# Substitutions at the interface of a nanobody and a nematode PH domain-containing protein

The starting design is a 124-residue nanobody (VHH), modelled with all three CDR loops against a PH domain-containing protein from Meloidogyne javanica. The target sequence may represent just one domain of that protein.

Target sequence: MSSLIKEGFIQRYKAGFLISNKWKSNYVVLYSDSTLAFFNNRGDGRPVETIYLKNVVPYTCVGFMCDRMPVRRPSLPQGVAVQRLVGIGMDPQASKVHWILFPSEQIL

Starting design: QVQLVESGGGLVQAGDSLRVSCAGSGFNFGNLDFGWFRQAPGKEREFVASISVYGSTEYADSVRGRFTISRDNAESMMYLQMNSLKPEDTAVYYCAAGLIIFSSATSEESYQYWGQGTQVTVSS

Predicted complex (target, then binder):
């Protein structure tokens, strides 16, 4: 059985919205089986997105390394350090990327 | 296919130095965080040291000041320089790779890929 390892609030990029804020809060849970589950709200019963990290770690970039991905990273909110950014590419060509901002550079 | 291979273990005397190495292949070495863990006979595997993609390091208290972790992204190598070795350092040393931003540098769950281990034996 998988167990909860870590959880918390992050911001996930929502492309294609007409609203002024393209970064949306999600509650994220990391499980022991390398599953990363995203929820719109803490306490929701069903995730809106699930990622199996073991399959995508080779295509994932953190911080300034995101500029080396085969696709352009989104603009960051004013005053946000790029070290908070993670781009989870879903394949080697990064045809789909989940962009995440962590609350700080020191997510230990 | 992601691979990590440790080397450089061996038998040394207390007080000696030894460098163990970890070679990575099948991924972009510069994109990942790395750690060293060790397991002595009959004990749980424990954190030794980590180095982030930014070069930030962390050490277990038992090795701080004696061990130094480093990485060479151009050569796809990570190293653990072990000085002033003690019999208590005797263990199988494992290198590990992953992304610590999702959890912590000291948690095994942060590391998705692991080497086979290299034996370090420190005689008194």
């Amino acid at each position: 059985m998988s167990s909860l390892i870590k959880e918390g609030f992050i911001q996930r990029y929502k492309a294609g919205f007409l609203i002024s804020n393209k970064w949306k809060s999600n509650y994220v849970v990391l499980y022991s089986d390398s599953t990363l589950a995203f929820f719109n709200n803490r306490g929701d019963g069903r995730p809106v997105e699930t990622i199996y990290l073991k399959n995508v770690v080779p295509y994932t970039c953190v911080g300034f390394m995101c500029d080396r991905m085969p696709v352009r990273r989104p603009s960051l909110p004013q005053g946000v350090a790029v070290q908070r950014l993670v781009g989870i590419g879903m394949d080697p060509q990064a045809s789909k990327v989940h962009w995440i901002l962590f609350p700080s550079e020191q997510i230990l | 296919q992601v691979q990590l291979v440790e080397s450089g273990g061996g038998l040394v005397q207390a007080g000696d130095s030894l460098r163990v190495s970890c070679a990575g292949s099948g991924f972009n070495f510069g994109n990942l965080d790395f750690g060293w863990f060790r397991q002595a006979p009959g004990k749980e595997r424990e954190f030794v040291a980590s180095i982030s993609v930014y070069g930030s390091t962390e050490y277990a208290d038992s090795v701080r000041g004696r061990f130094t972790i480093s990485r060479d992204n151009a050569e796809s190598m990570m190293y653990l320089q072990m000085n002033s070795l003690k019999p208590e350092d005797t263990a199988v040393y494992y290198c590990a790779a992953g992304l610590i931003i999702f959890s912590s540098a000291t948690s095994e769950e942060s590391y998705q890929y692991w080497g086979q281990g290299t034996q370090v034996t420190v005689s008194s």

Residues are numbered sequentially along each chain, without an antibody numbering scheme. All structures and binding outcomes here are computed predictions, not measurements.

CDR3 supplies most of the interface. Binder F102 lies among target L36, L53, I88 and F102, and binder I101 meets target V86, F102 and I107. Binder L99 rests on target T60, binder E109 on target I5, and binder Q112 on target K54 and V57. The backbone of binder S103 hydrogen-bonds to target K6, while binder Y113 bonds to the backbone of target K54 and leans on V57. In CDR1, binder L32 also meets target V57. In CDR2, binder V53 contacts target V62, and binder Y54 covers target V62, F64 and Q83 while hydrogen-bonding to the G63 backbone.

Each step is compared with the parent sequence, meaning the best design up to that point. Substitutions always refer to the binder.

## CDR3 and the CDR2 tyrosine

Step 1, Y54I+F102D, is predicted to impair binding greatly. No reliable pose emerges, so only the old contacts offer clues. Isoleucine lacks the ring and hydroxyl of binder Y54, and aspartate would put a charge among the hydrophobic target residues around binder F102. Either could be costly, and their effects cannot be separated.

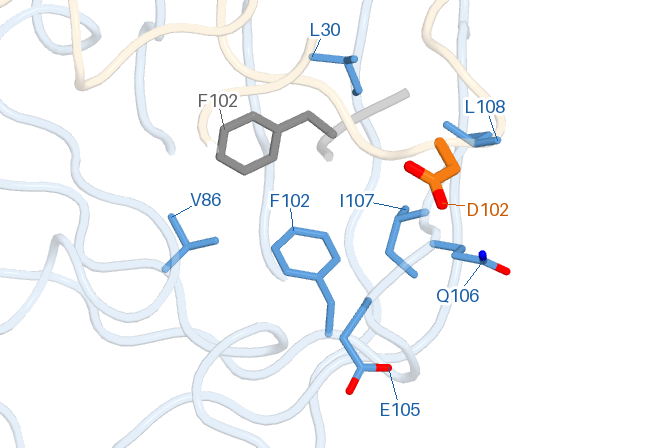
F102D is overlaid on the parent pose near target V86, F102 and I107, with the old side chain gray, the new one orange and target residues blue. The close-ups each come from a single predicted structure, whose polar contacts are dashed; the discussion ignores those that don't recur across predictions.

In step 2, F102Y alone gives a poorer predicted binder, whose placement is uncertain. Tyrosine adds only a hydroxyl, which suggests that the site formed by target L36, L53, I88 and F102 lacks either the room or a hydrogen-bonding partner for it.

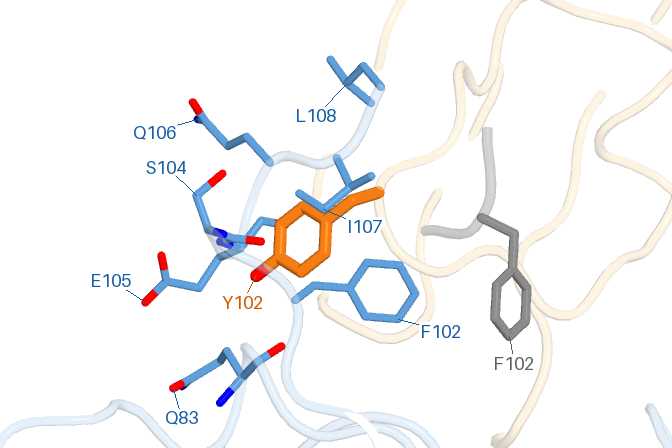
F102Y is overlaid on the parent pose near target Q83, F102 and I107.

With I101L in step 3, predicted affinity is lower. The isoleucine lies against target V86, F102 and I107, but the leucine variant cannot be placed reliably. Since these side chains are equal in size and similarly hydrophobic, the position of the branch probably matters.

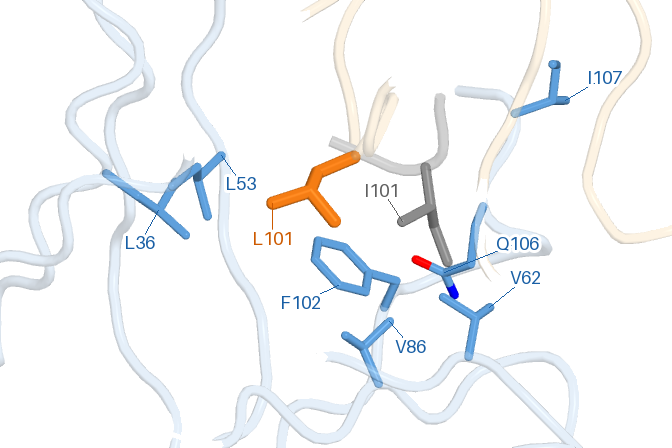
I101L is shown with target V62, V86, F102 and I107.

Step 4, Q112H, is predicted to improve binding. Histidine keeps the glutamine's contacts with target K54 and V57 and adds a hydrogen bond to target S34. Binder L99 also gains contact with target V57. A ring that offers both a flat face and polar nitrogens plausibly suits this mixed surface. Q112H joins the parent sequence.

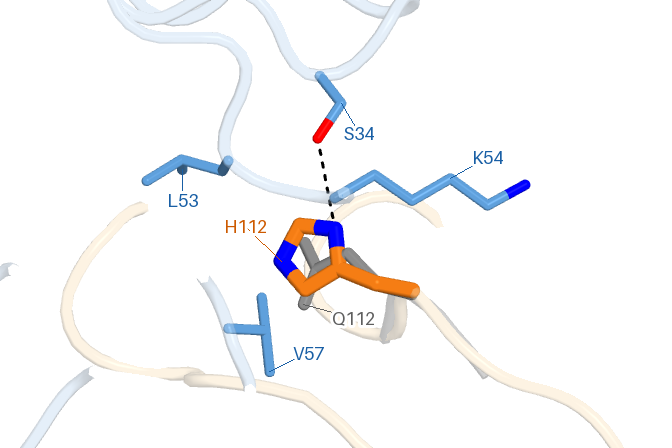
Q112H is shown with target S34, L53, K54 and V57.

## CDR1 and the flanks of CDR3

N31A+E109Y, in step 5, yields a better predicted binder. Binder N31 only grazes target T60, C61 and M65, and alanine remains similarly peripheral. Binder Y109 sits on target I5 and S32, as the glutamate does in the parent sequence, but an uncharged ring may cover the isoleucine better. Elsewhere, binder F27 gains packing against target P58, and binder H112 against target S34. Neither substitution can be credited alone, and both are carried forward.

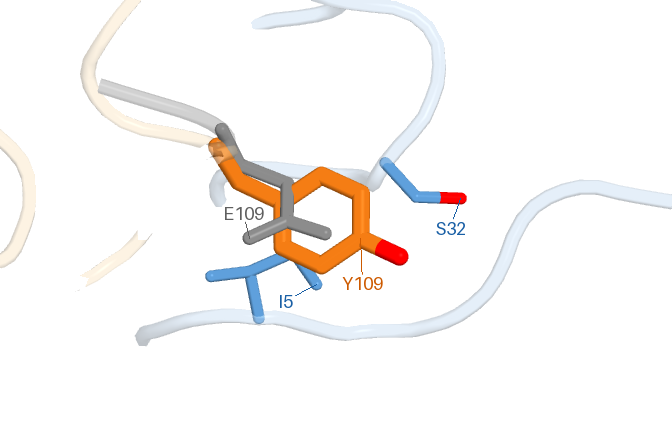
E109Y is shown beside target I5 and S32.

In step 6, L32D+S104N is predicted to bind far worse, and no dependable pose results. Aspartate would replace the leucine's nonpolar contact with target V57 by a charge. Binder S104 only brushes target I107, although its replacement may contribute too.

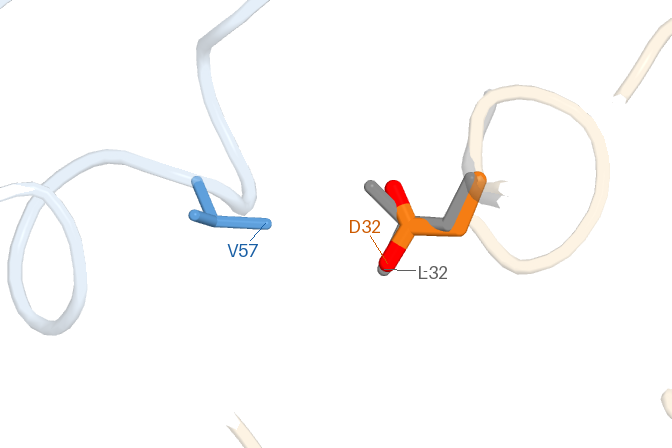
L32D is overlaid on the parent pose beside target V57.

Step 7, I100G, is predicted to diminish binding sharply. The isoleucine makes only marginal contact with target I107 and the variant's pose is unresolved, so contacts do not explain the loss. Glycine may loosen the loop that presents binder I101 and F102.

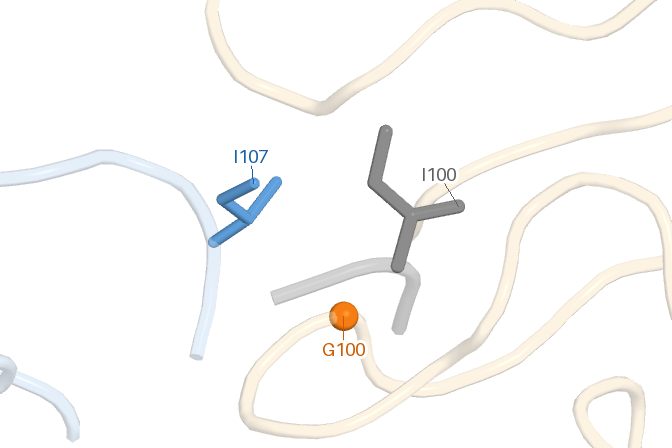
I100G is shown near target I107.

For L32F+S107R in step 8, predicted affinity is much lower, with no trustworthy placement. Phenylalanine may be too bulky where leucine meets target V57. Alternatively, a long, charged arginine may fit poorly where serine just reaches target I5.

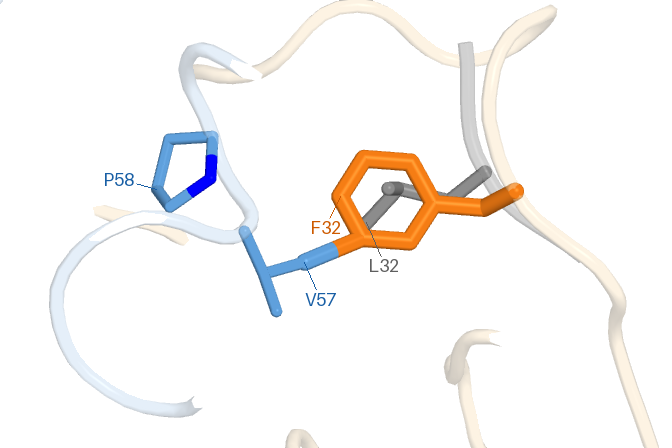
L32F is shown with target V57 and P58.

Step 9, L32Y+S104I, gives a far poorer predicted binder, again without a clear pose. As in step 8, an aromatic ring may crowd the region by target V57, but the accompanying substitution near target I107 prevents a firm assignment.

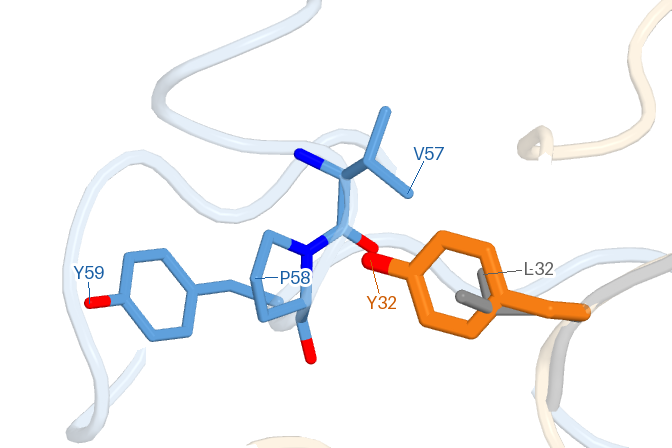
L32Y is overlaid on the parent pose near target V57, P58 and Y59.

In step 10, L32P is predicted to boost binding strongly. Proline makes less contact with target V57 than leucine does, and the gains appear elsewhere. Binder A31 now rests on target P58, and binder Y54 hydrogen-bonds to the backbone of target V62 and F64. A compact residue that restricts the backbone may shape CDR1 so that its neighbours seat better, which aspartate and the aromatic residues would not be expected to do. L32P is retained.

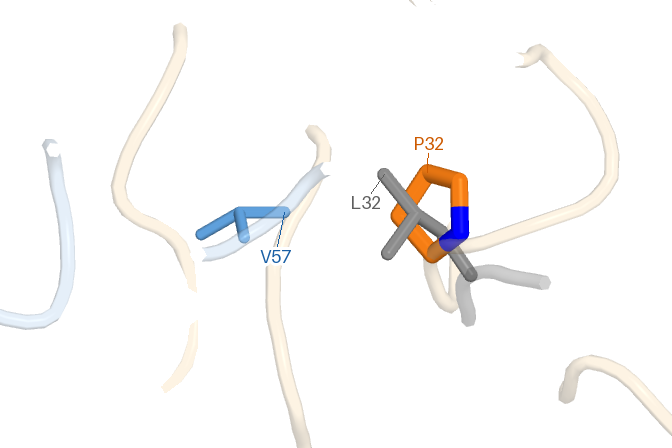
L32P is shown beside target V57.

## The target surface from V57 to M65

G98I, in step 11, is predicted to impair binding severely. The glycine lies at the edge of contact with target V57, and the variant has no reliable pose. The base of CDR3 may lack space for a branched side chain, or may need backbone angles that favor glycine.

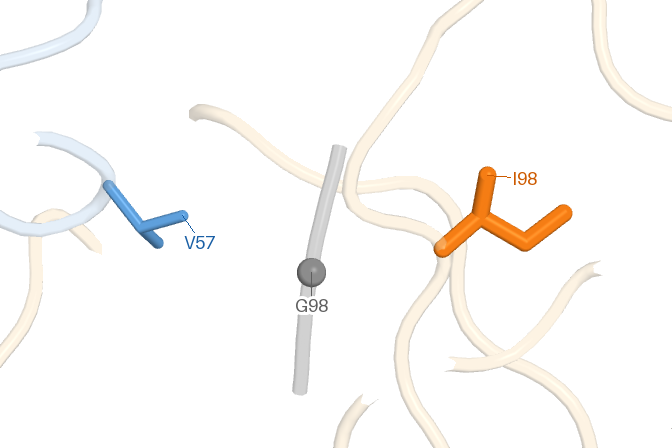
G98I is shown near target V57.

Step 12, L99Y, is predicted to bind much worse. Tyrosine keeps the leucine's contacts with target V57 and T60, hydrogen-bonds to their backbones and reaches target V62. Binder V2 also gains contact with target P58, and binder Y54 with target Q83. However, binder A31 loses its packing on target P58, binder H112 its packing on target S34, and binder Y54 its bond to target V62. The larger ring may shift the surrounding loops, so new local contacts need not mean a better interface.

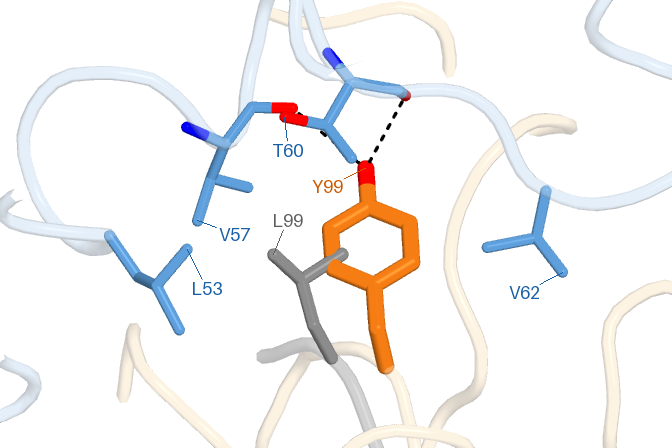
L99Y is shown with target L53, V57, T60 and V62.

With A31L+Y54F in step 13, predicted affinity is higher. Binder L31 gives up the alanine's contact with target P58 and only skims target T60 and M65. Binder F54 exchanges the tyrosine's hydrogen bonds to the target backbone for packing against target V62, F64 and M65. This nonpolar patch plausibly suits phenylalanine, though neither substitution is tested alone. Both enter the parent sequence.

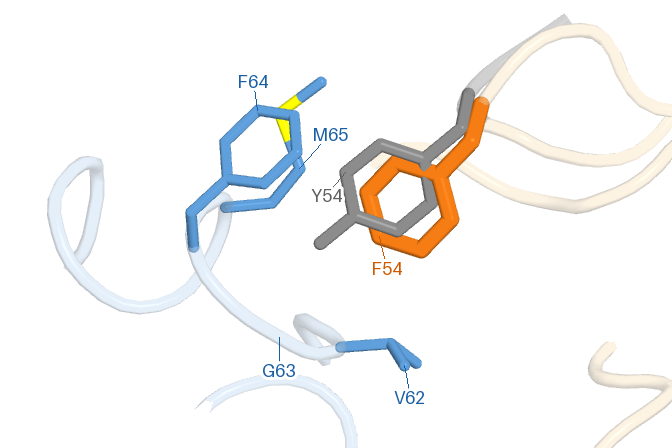
Y54F is shown with target V62, G63, F64 and M65.

In step 14, F54G is predicted to diminish binding. Glycine holds no stable contact with the target, whereas the ring covers target V62, F64 and M65. This supports a role for the ring without showing which substitution drives the gain in step 13.

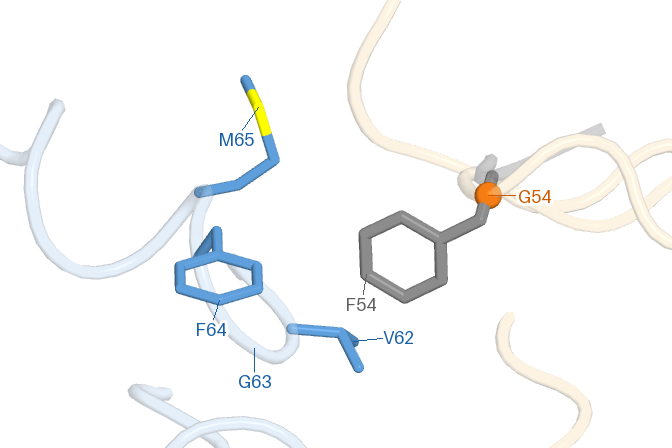
F54G is shown against target residues V62 to M65.

## CDR3 positions near target I5, T60 and I107

Step 15, I100H, produces a poorer predicted binder. Both side chains only graze target I107, but binder F27 loses its contact with target P58. Together with step 7, this suggests that isoleucine acts indirectly, perhaps by supporting the loop's shape.

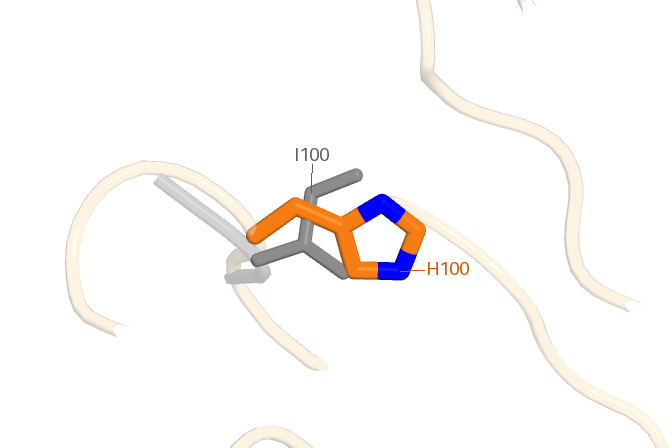
I100H is shown with no target residue close enough to be drawn.

S103E+Y109E, in step 16, is predicted to bind far worse. Binder S103 makes only light contacts in the parent sequence, whereas E103 lies against target I5 and bonds through its backbone to target K6. Binder E109 loses the tyrosine's packing on target I5 and scarcely reaches target S32. Binder F54 gains contact with target G63, while binder H112 loses packing on target S34. Removal of the ring may be responsible, consistent with step 5, but so may the added negative charge near target I5.

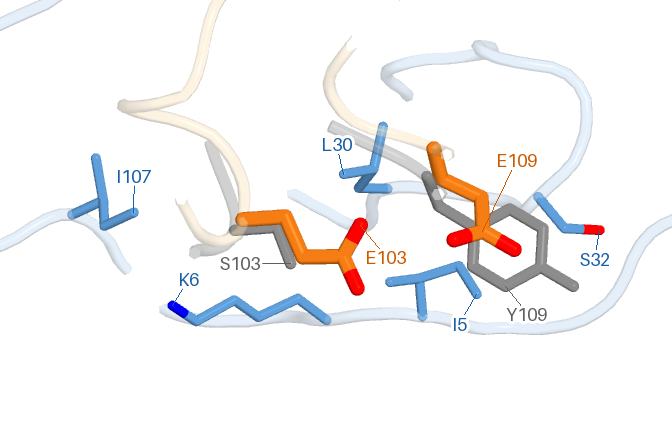
S103E+Y109E is shown with target I5, K6, L30, S32 and I107.

For L99E+S104W in step 17, predicted affinity is much lower and the pose is undetermined. Glutamate would bring a charge to the leucine's place on target V57 and T60, and tryptophan would add considerable bulk near target I107. Either could account for the loss.

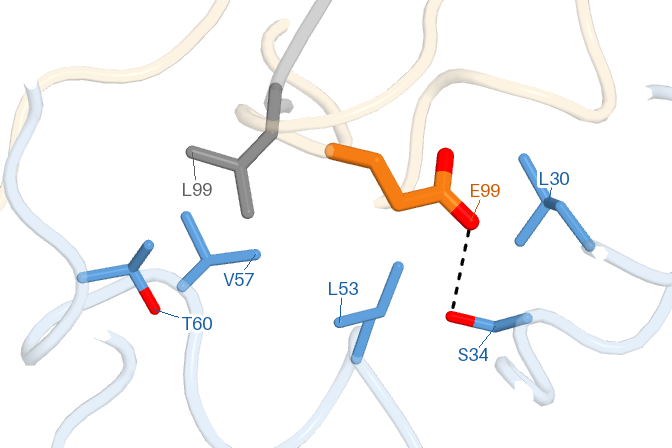
L99E is shown with target L30, S34, L53, V57 and T60.

## The interface as a whole

The best design is the one from step 13. It differs from the start by N31L+L32P+Y54F+E109Y+Q112H and is predicted to bind far better, with a confidently modelled interface.

Final design: QVQLVESGGGLVQAGDSLRVSCAGSGFNFGLPDFGWFRQAPGKEREFVASISVFGSTEYADSVRGRFTISRDNAESMMYLQMNSLKPEDTAVYYCAAGLIIFSSATSEYSYHYWGQGTQVTVSS

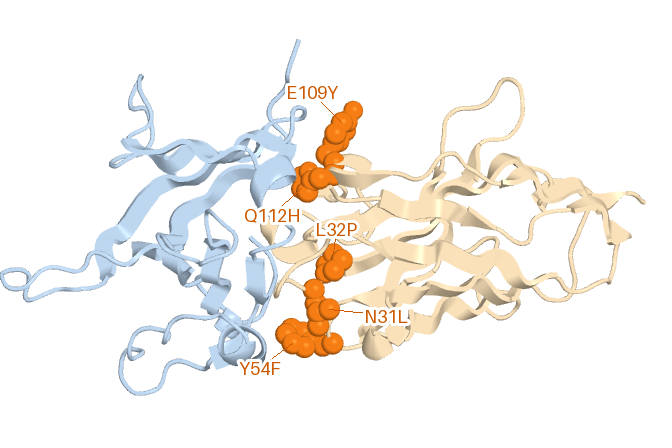
The final complex is shown with the target pale blue, the binder pale orange and the side chains that differ from the start as orange spheres.

The predictions favor a closely fitted hydrophobic center in CDR3. Binder F102 sits among target L36, L53, I88 and F102, binder I101 on target V62, V86 and F102, and binder L99 on target V57 and T60. Even conservative substitutions at binder positions 101 and 102 lower predicted affinity.

Around this center, the favored side chains are rings matched to the local surface. Binder F54 covers nonpolar target V62, F64 and M65, binder Y109 covers target I5 and S32, and binder H112 combines packing with a hydrogen bond to target S34. The preference for F54 over tyrosine, and for Y109 over glutamate, rests on paired substitutions. Binder F27, V53 and Y113 also contact the target, but alternatives there are untested.

The predictions also favor binder P32, G98 and I100, which hardly contact the target and probably set loop shape. They disfavor tyrosine at binder position 99 or 102 and removal of the ring at binder position 54. Every variant that introduces a charged residue is predicted to bind far worse, although each carries another substitution, so added charge on this largely nonpolar surface is a likely liability rather than an isolated cause.